Scientist: The target is a YopX protein domain-containing protein from a marine sediment metagenome.

Target sequence: MTPDCKGDYLPHIMYGGKMSYRRKDGAYFIWWEGVVSWCLSDELGMAETGHWIGEHMDVEGDYDPTMGATGIATVTEI

Starting antibody Fv, numbered sequentially along each chain: VH: QVQLQESGPGLVKPSETLSLTCTVSGYSITKYGGWNWIRQPFGKGLEWMGYIYYKGTKNFNPSLKNRVTISRDTSKNQFSLKLSSVTAADTAVYYCARVYLDARFDYWGQGTTVTVSS VL: DIQMTQSPSSLSASVGDRVTITCRASQDIYNNLNWYQQKPGKAPKLLIYYTSNLQSGVPSRFSGSGSGTDYTFTISSLQPEDIATYFCQQYGDGSFTFGGGTKLEIK

Predicted starting complex, target first:
């Protein structure tokens, strides 16, 4: 996967009415985009560079790469 | 560089089906985005009609959901609206629009006027 | 579904004035609210997303705030080019509702 988004994600703050998650080193976030999907990106509420999108209501699942990111990211129980 | 353009008949008879197509250029409708129809009756506000997201998830305005169908043709990079059983109350400017993260409607077509008249 | 009440429906102000427009949702929308400008004959233009974030290229005189059910849009110093109708848009329930709009005129 590029960028490298692997790691453990911990509860962070509420965003868009759902809990967001932050990687242990603080470099990546998982957040609800507000309508139908979750975003995994290097900034909460922002996805200007390589990021992943999971079109599912639960945070767990597969996230497809976008904007130059590569590799499917799979999120399991947080 | 993303552009959306509505097309379809400008006049529809009462009780018939309104049918519009949005052609998208500069961006594939199979990439992330929600593909929406929004209408605006003359002198009134905007009314969201429904969407289809890039993986096929759909939702519709509850006040219209029994009359509205949204579909897409990925080979032509198009998505379409059908609104059944129209009346004069359905006369409006119809927009297609892309919605992005945080429900941002960032690209709109120029709008097409549809008049329902006998 | 979520109802959006926008006020006022019209507003007249002078260049340089502070302008405030409000939207009230029928239930909590968790800051899932955007603001748009629409000029006659044109499609809406996004100004502010997620309550308070300024869209790229939008002048800093535009701002937004709020939480829960109550949201506010402000123009800090009205300019002649700001003549337009302004709309809020909620996305807190997997669907979209626009406010009824505020027509802004310059005195």
């Amino acid at each position: 996967m590029t960028p490298d988004c692997k790691g453990d994600y911990l509860p962070h703050i509420m965003y868009g009415g759902k809990m967001s998650y932050r990687r242990k080193d603080g470099a990546y976030f998982i957040w609800w985009e507000g309508v139908v999907s979750w975003c995994l990106s290097d900034e909460l509420g922002m996805a200007e560079t390589g990021h992943w999108i999971g079109e599912h209501m639960d945070v767990e699942g597969d996230y497809d790469p976008t904007m130059g990111a590569t590799g499917i990211a799979t999120v399991t129980e947080i | 560089q993303v552009q959306l353009q509505e097309s379809g008949p400008g006049l529809v008879k009462p009780s018939e089906t309104l049918s519009l197509t949005c052609t998208v250029s500069g961006y594939s409708i199979t990439k992330y985005g929600g593909w929406n129809w929004i209408r605006q009756p003359f002198g009134k506000g905007l009314e969201w009609m429904g969407y289809i997201y890039y993986k096929g998830t759909k939702n519709f305005n509850p006040s219209l959901k029994n009359r509205v169908t949204i579909s897409r043709d990925t080979s032509k990079n198009q998505f379409s609206l059908k609104l059944s059983s129209v009346t004069a109350a359905d006369t409006a400017v119809y927009y297609c629009a892309r919605v992005y993260l945080d429900a941002r409607f960032d690209y709109w077509g120029q709008g097409t006027t549809v008049t329902v008249s006998s | 579904d979520i109802q959006m009440t926008q006020s006022p429906s019209s507003l007249s102000a002078s260049v340089g004035d502070r302008v405030t427009i409000t939207c009230r949702a029928s239930q909590d929308i968790y800051n899932n609210l955007n603001w748009y400008q629409q000029k006659p004959g044109k499609a809406p233009k996004l100004l502010i997303y997620y309550t308070s974030n300024l869209q790229s290229g939008v002048p800093s005189r535009f701002s937004g705030s709020g939480s829960g059910t109550d949201y506010t849009f402000t123009i800090s110093s009205l300019q002649p080019e700001d003549i337009a109708t302004y709309f809020c848009q909620q996305y807190g329930d997997g669907s979209f509702t626009f406010g009824g709009g505020t027509k802004l005129e310059i005195k």

Nothing here comes from an assay: the structures and all effects on binding are computed predictions.

What does VH Thr57Lys, in CDR-H2, do?

Colleague: It is predicted to be harmful. Threonine hydrogen-bonds to the target's Glu55 through both backbone and side chain, whereas lysine only grazes that residue and Val36. VH Tyr51 and VL Tyr91 also lose some packing. A short hydroxyl seems to suit this spot better than a long, charged side chain.

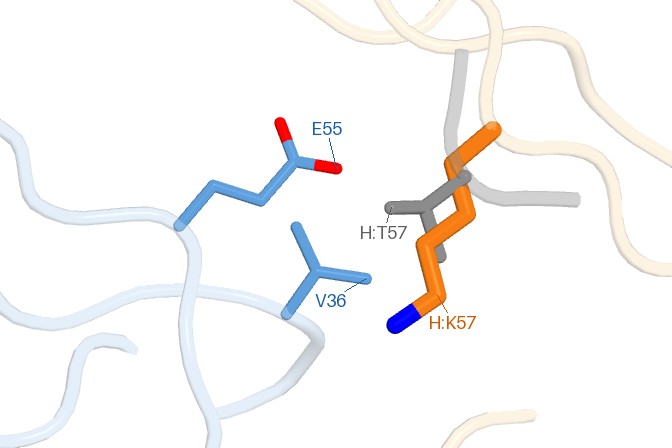
VH Thr57Lys beside target Val36 and Glu55, with the old side chain gray, the new one orange and target residues blue. The close-ups each come from a single predicted structure, whose polar contacts are dashed; some don't hold up in repeat predictions, and the text doesn't count them.

Scientist: What about VL Gly94Thr, in CDR-L3?

Colleague: That variant is a much poorer predicted binder. Glycine only brushes the target's Val35, yet with threonine the complex cannot be modelled reliably. The contacts don't explain this, though branching next to the backbone may strain the loop.

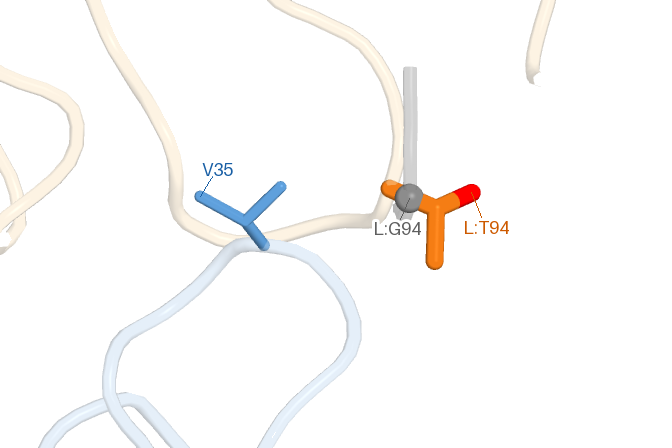
VL Gly94Thr near target Val35.

Scientist: And VL Tyr91Arg, in the same loop?

Colleague: It is computed to be strongly unfavorable. Tyrosine rests against the target's Gly34 and Val35, and with arginine no dependable binding arrangement emerges. That nonpolar patch probably suits a flat ring better than a charge.

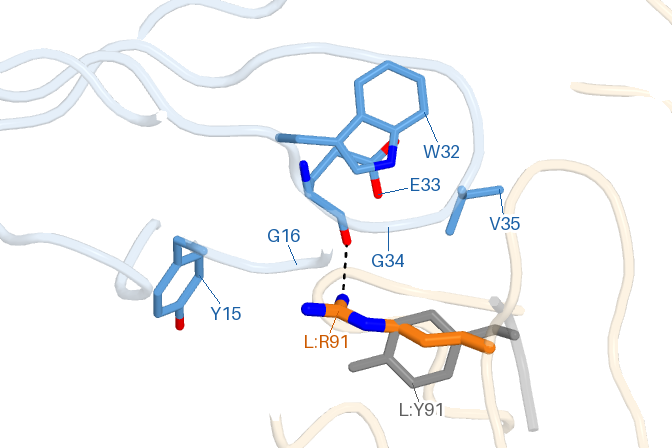
VL Tyr91Arg with target Tyr15, Gly16 and Trp32 through Val35.

Scientist: How does VH Thr57Ser fare?

Colleague: It is predicted to be harmful. Serine keeps a side-chain hydrogen bond to the target's Glu55 but loses the backbone one, and VH Asp102 stops packing on target Tyr15. Threonine's methyl group may help hold the residue where both bonds can form.

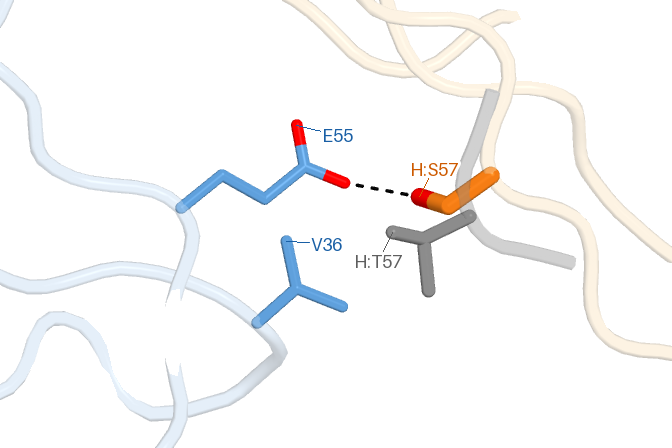
VH Thr57Ser beside target Val36 and Glu55.

Scientist: What happens with VH Tyr32Arg, in CDR-H1?

Colleague: The result is a far poorer predicted binder. Tyrosine hydrogen-bonds to the target's Glu33 and lies against Ile53, while the arginine variant cannot be placed with confidence. A nearby acid apparently doesn't compensate for losing the ring.

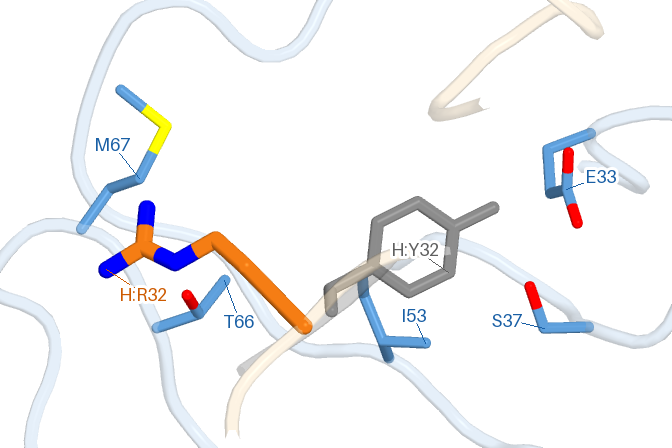
VH Tyr32Arg among target Glu33, Ser37, Ile53, Thr66 and Met67.

Scientist: What of VH Asp102Asn, in CDR-H3?

Colleague: This is predicted to be helpful, and it becomes the baseline. Asparagine gives up aspartate's packing on the target's Tyr15, but keeps the hydrogen bond to it and the backbone-to-backbone bond with Glu33. The likely benefit is removing a negative charge beside that glutamate while preserving the side chain's shape.

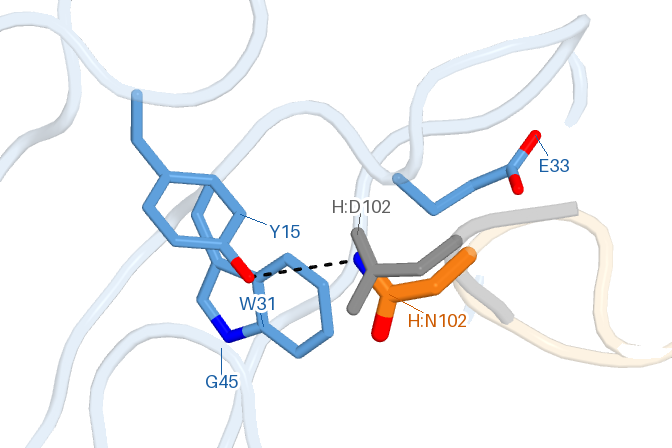
VH Asp102Asn among target Tyr15, Trp31, Glu33 and Gly45.

Scientist: Does VH Lys31Gln, in CDR-H1, matter?

Colleague: It is predicted to be harmless, with no real gain, so the baseline stands. Neither residue makes lasting contact with the target.

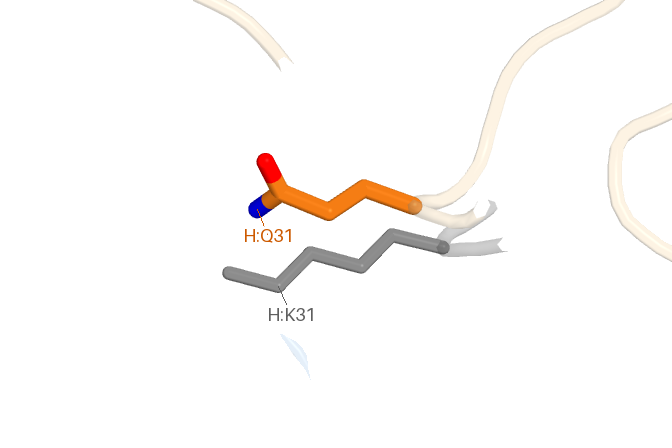
VH Lys31Gln, with no target residue close enough to draw.

Scientist: And VL Tyr30Phe, in CDR-L1?

Colleague: The substitution is computed to be neutral and isn't kept. Both rings lie against the target's Gly17, suggesting that the hydroxyl adds little.

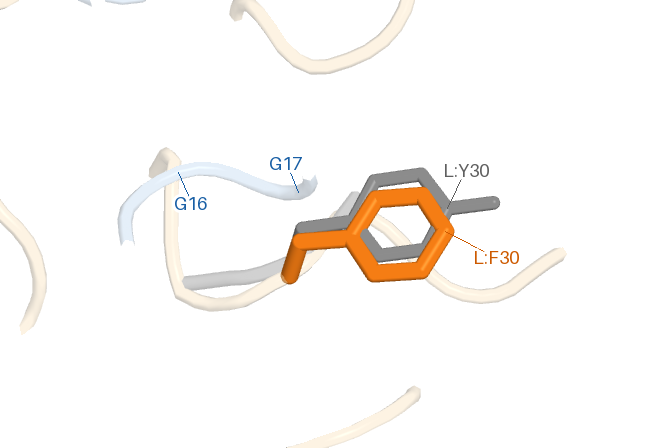
VL Tyr30Phe beside target Gly16 and Gly17.

Scientist: What does VL Tyr50Asp, in CDR-L2, give?

Colleague: A poorer predicted binder. Tyrosine covers the target's Tyr15 and Gly16 and hydrogen-bonds to the Gly16 backbone. Aspartate offers only a hydrogen bond to Tyr15, and VH Asn102 loses its bond to that residue and its backbone pairing with Glu33. The ring may therefore support neighboring contacts too.

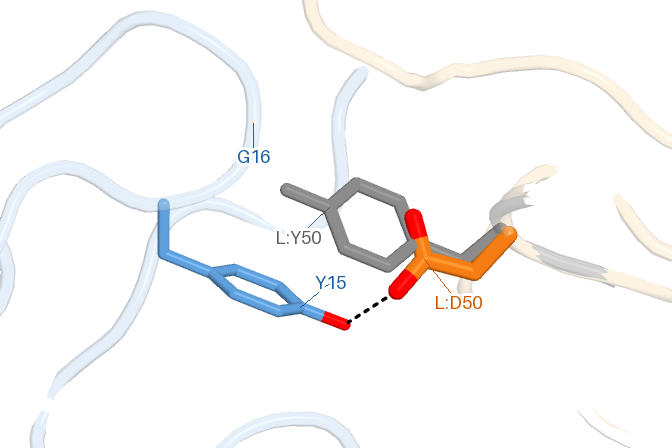
VL Tyr50Asp beside target Tyr15 and Gly16.

Scientist: How about VH Tyr54Lys, in CDR-H2?

Colleague: It is computed to be favorable and joins Asp102Asn in the baseline. By this point, tyrosine packs on the target's Glu55 and hydrogen-bonds to Asp64. Lysine instead forms a salt bridge with Asp64 and a backbone hydrogen bond to Glu55. VH Lys55 also gains a backbone bond to Glu55, and VH Tyr32 now packs on and hydrogen-bonds to target Ser37. Positive charge plausibly complements this acidic patch.

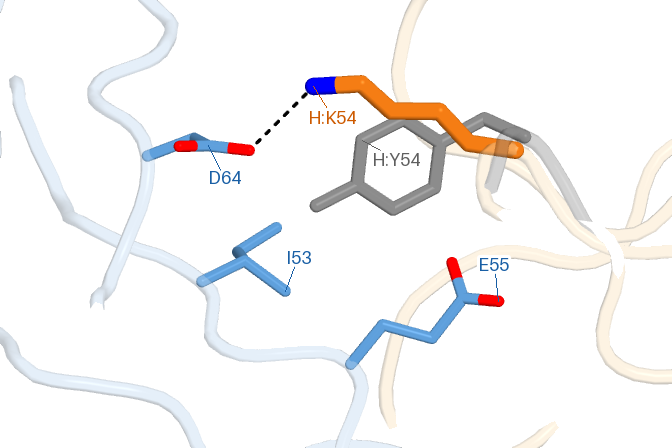
VH Tyr54Lys near target Ile53, Glu55 and Asp64.

Scientist: What comes of VH Tyr100Thr+Leu101Ile+Asn102Tyr, all in CDR-H3?

Colleague: The combination is predicted to be very harmful. In the baseline, Tyr100 hydrogen-bonds to the target's His51, Leu101 nestles against its Trp31, Glu33, Cys39 and Ile53, and Asn102 bonds to its Tyr15 and Glu33. The variant yields no trustworthy complex, and the blame can't be assigned to any one substitution.

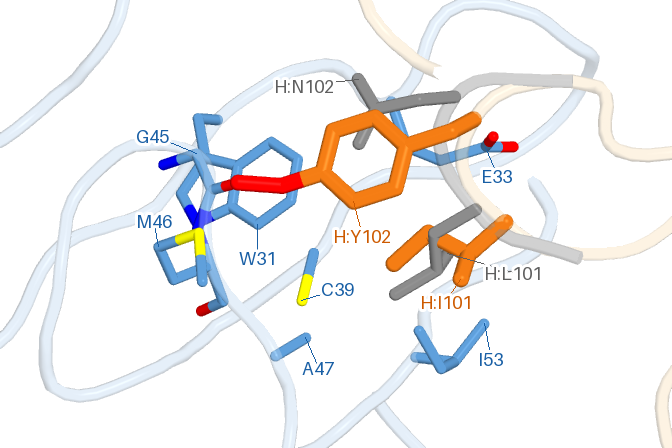
VH Leu101Ile and Asn102Tyr among target residues including Trp31, Glu33, Cys39 and Ile53.

Scientist: What about VL Tyr50Lys?

Colleague: It is computed to be unfavorable. Lysine still leans on the target's Tyr15 but loses tyrosine's packing and hydrogen bond at Gly16. VH Asn102 again loses its bond to Tyr15. With either charge doing worse, the ring and its hydroxyl seem to be what counts.

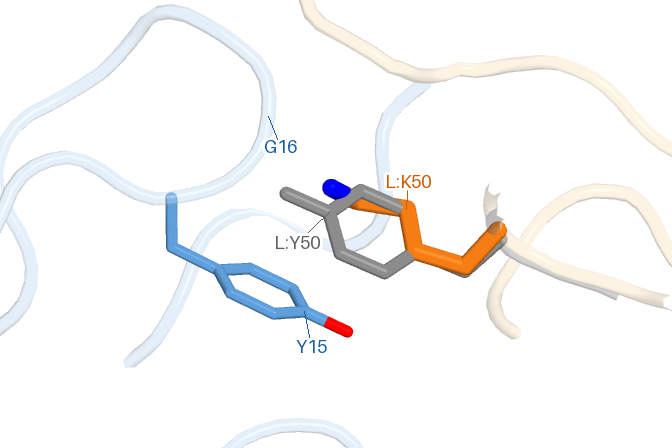
VL Tyr50Lys beside target Tyr15 and Gly16.

Scientist: And VL Tyr50Asp, now that the baseline has VH Lys54?

Colleague: Here it makes a much poorer predicted binder. Aspartate again trades tyrosine's contacts for one hydrogen bond to the target's Tyr15, and VH Asn102 loses its bond there. VH Thr57 also stops packing on target Val36, so the disturbance appears to spread across the interface.

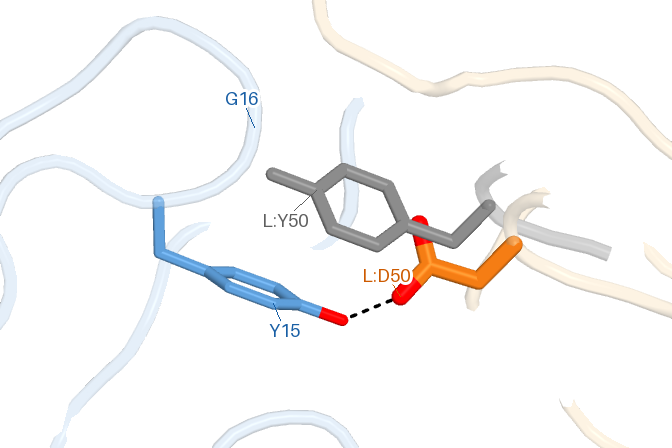
VL Tyr50Asp on the newer baseline, beside target Tyr15 and Gly16.

Scientist: How does VL Gly94Lys turn out?

Colleague: It is predicted to be harmless but no better, so glycine stays. Where glycine skims the target's Val35, lysine reaches Met57. A long side chain evidently fits, so threonine's earlier trouble may reflect branching rather than size.

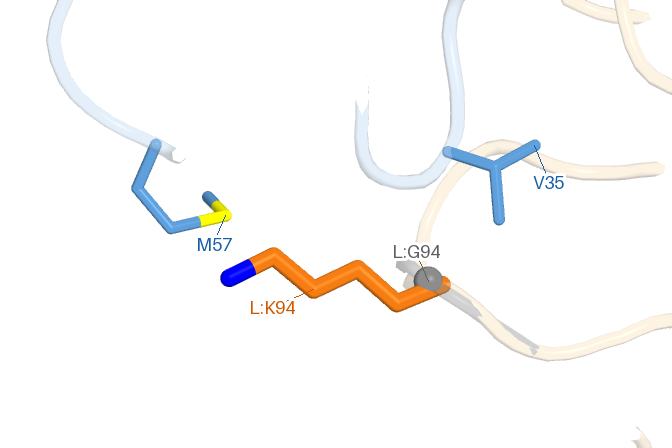
VL Gly94Lys near target Val35 and Met57.

Scientist: What does VH Tyr100Ser do?

Colleague: It is predicted to be harmful. Tyrosine's hydrogen bond to the target's His51 disappears, leaving serine a glancing contact with Glu33, and VH Lys54 loses its backbone bond to Glu55. Serine's hydroxyl presumably can't reach far enough.

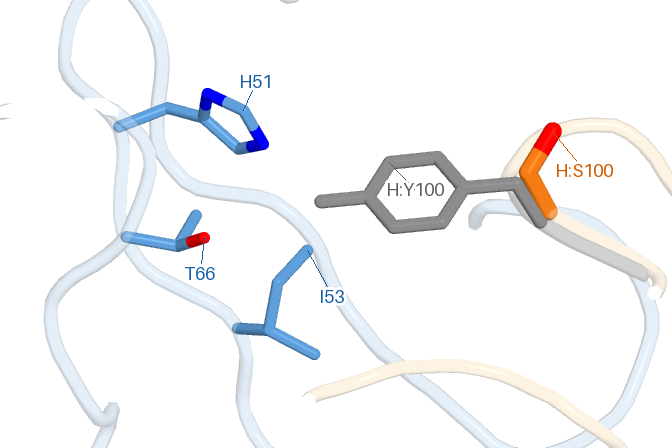
VH Tyr100Ser near target His51, Ile53 and Thr66.

Scientist: What about VH Lys31Asp+Gly33Ala+Val99Pro, spanning CDR-H1 and CDR-H3?

Colleague: Together they give a better predicted binder, and all three enter the baseline. None of these positions touches the target steadily, before or after. Elsewhere, VH Tyr100 gains packing on target His51 and Ile53, and VH Thr57 on Glu55, while VH Tyr53 loses its packing on Glu55 and VH Leu101 on Ile53. Alanine and proline may stiffen the loops, but the individual contributions are unresolved.

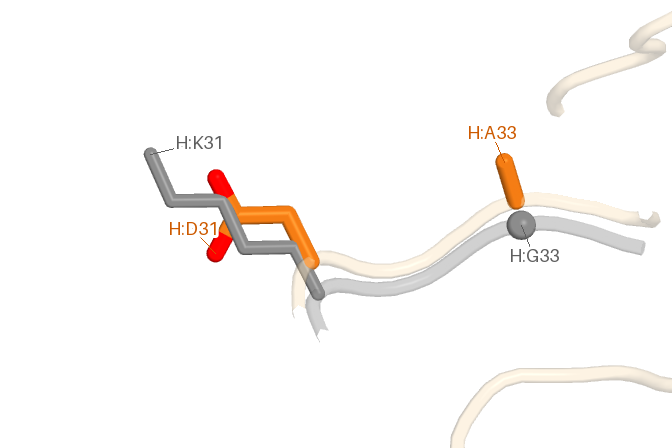
VH Lys31Asp and Gly33Ala, with no target residue close enough to draw.

Scientist: And VH Tyr32Asn+Tyr53Trp+Ala103His, one in each VH CDR?

Colleague: That set is computed to be strongly unfavorable. Asn32 keeps contact with the target's Ile53 but loses Ser37. Trp53 stays on target Val36 and trades Val35 for packing and a hydrogen bond at Glu55. His103 packs on Val35 and bonds to the Glu33 backbone, where alanine hardly touched either. Meanwhile, VH Tyr100 leaves target His51 for the Ala47 backbone, and VH Lys54 loses its backbone bond to Glu55. The new contacts apparently fail to repay the lost ones, though no single substitution can be blamed.

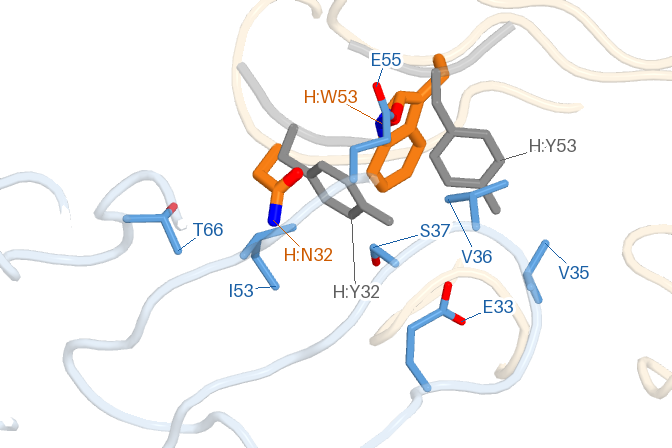
VH Tyr32Asn and Tyr53Trp among target residues including Val35, Val36, Ser37, Ile53 and Glu55.

Scientist: Which design is best overall?

Colleague: The one with VH Lys31Asp+Gly33Ala+Tyr54Lys+Val99Pro+Asp102Asn and an unchanged VL. It is a far better predicted binder than the start, with a confidently modelled interface.

Its sequence: VH: QVQLQESGPGLVKPSETLSLTCTVSGYSITDYAGWNWIRQPFGKGLEWMGYIYKKGTKNFNPSLKNRVTISRDTSKNQFSLKLSSVTAADTAVYYCARPYLNARFDYWGQGTTVTVSS VL: DIQMTQSPSSLSASVGDRVTITCRASQDIYNNLNWYQQKPGKAPKLLIYYTSNLQSGVPSRFSGSGSGTDYTFTISSLQPEDIATYFCQQYGDGSFTFGGGTKLEIK

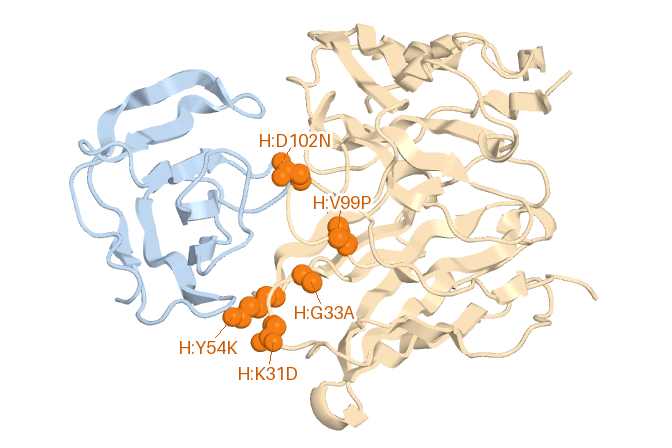
The final complex, with the target pale blue, the binder pale orange and side chains that differ from the start as orange spheres.

Scientist: So what does this target want from a binder?

Colleague: The predictions favor aromatic rings against its glycine-containing loops. VL Tyr50 and either tyrosine or phenylalanine at VL 30 cover target residues 15 to 17, helped by hydrogen bonding from VL Asn32. VL Tyr91 and Phe96, with VH Tyr51 and Tyr53, surround target residues 34 to 36.

They also favor tyrosines at VH 32 and 100, reaching the target's Ser37, His51 and Ile53, and neutral asparagine at VH 102, beside its Tyr15 and Glu33. VH Leu101 supplies nonpolar packing on target Trp31 and Cys39, though it is never varied alone.

Near the target's Glu55 and Asp64, they favor lysine at VH 54 and threonine at VH 57. In the final model, both hydrogen-bond to Glu55, and VH Lys55 carries the salt bridge to Asp64. Positions without steady contact may matter too, as VH Asp31, Ala33 and Pro99 are computed to help as a group.

They argue against charged replacements for VH Tyr32, VL Tyr50 or VL Tyr91, serine at VH 100, lysine or serine at VH 57, and threonine at VL 94.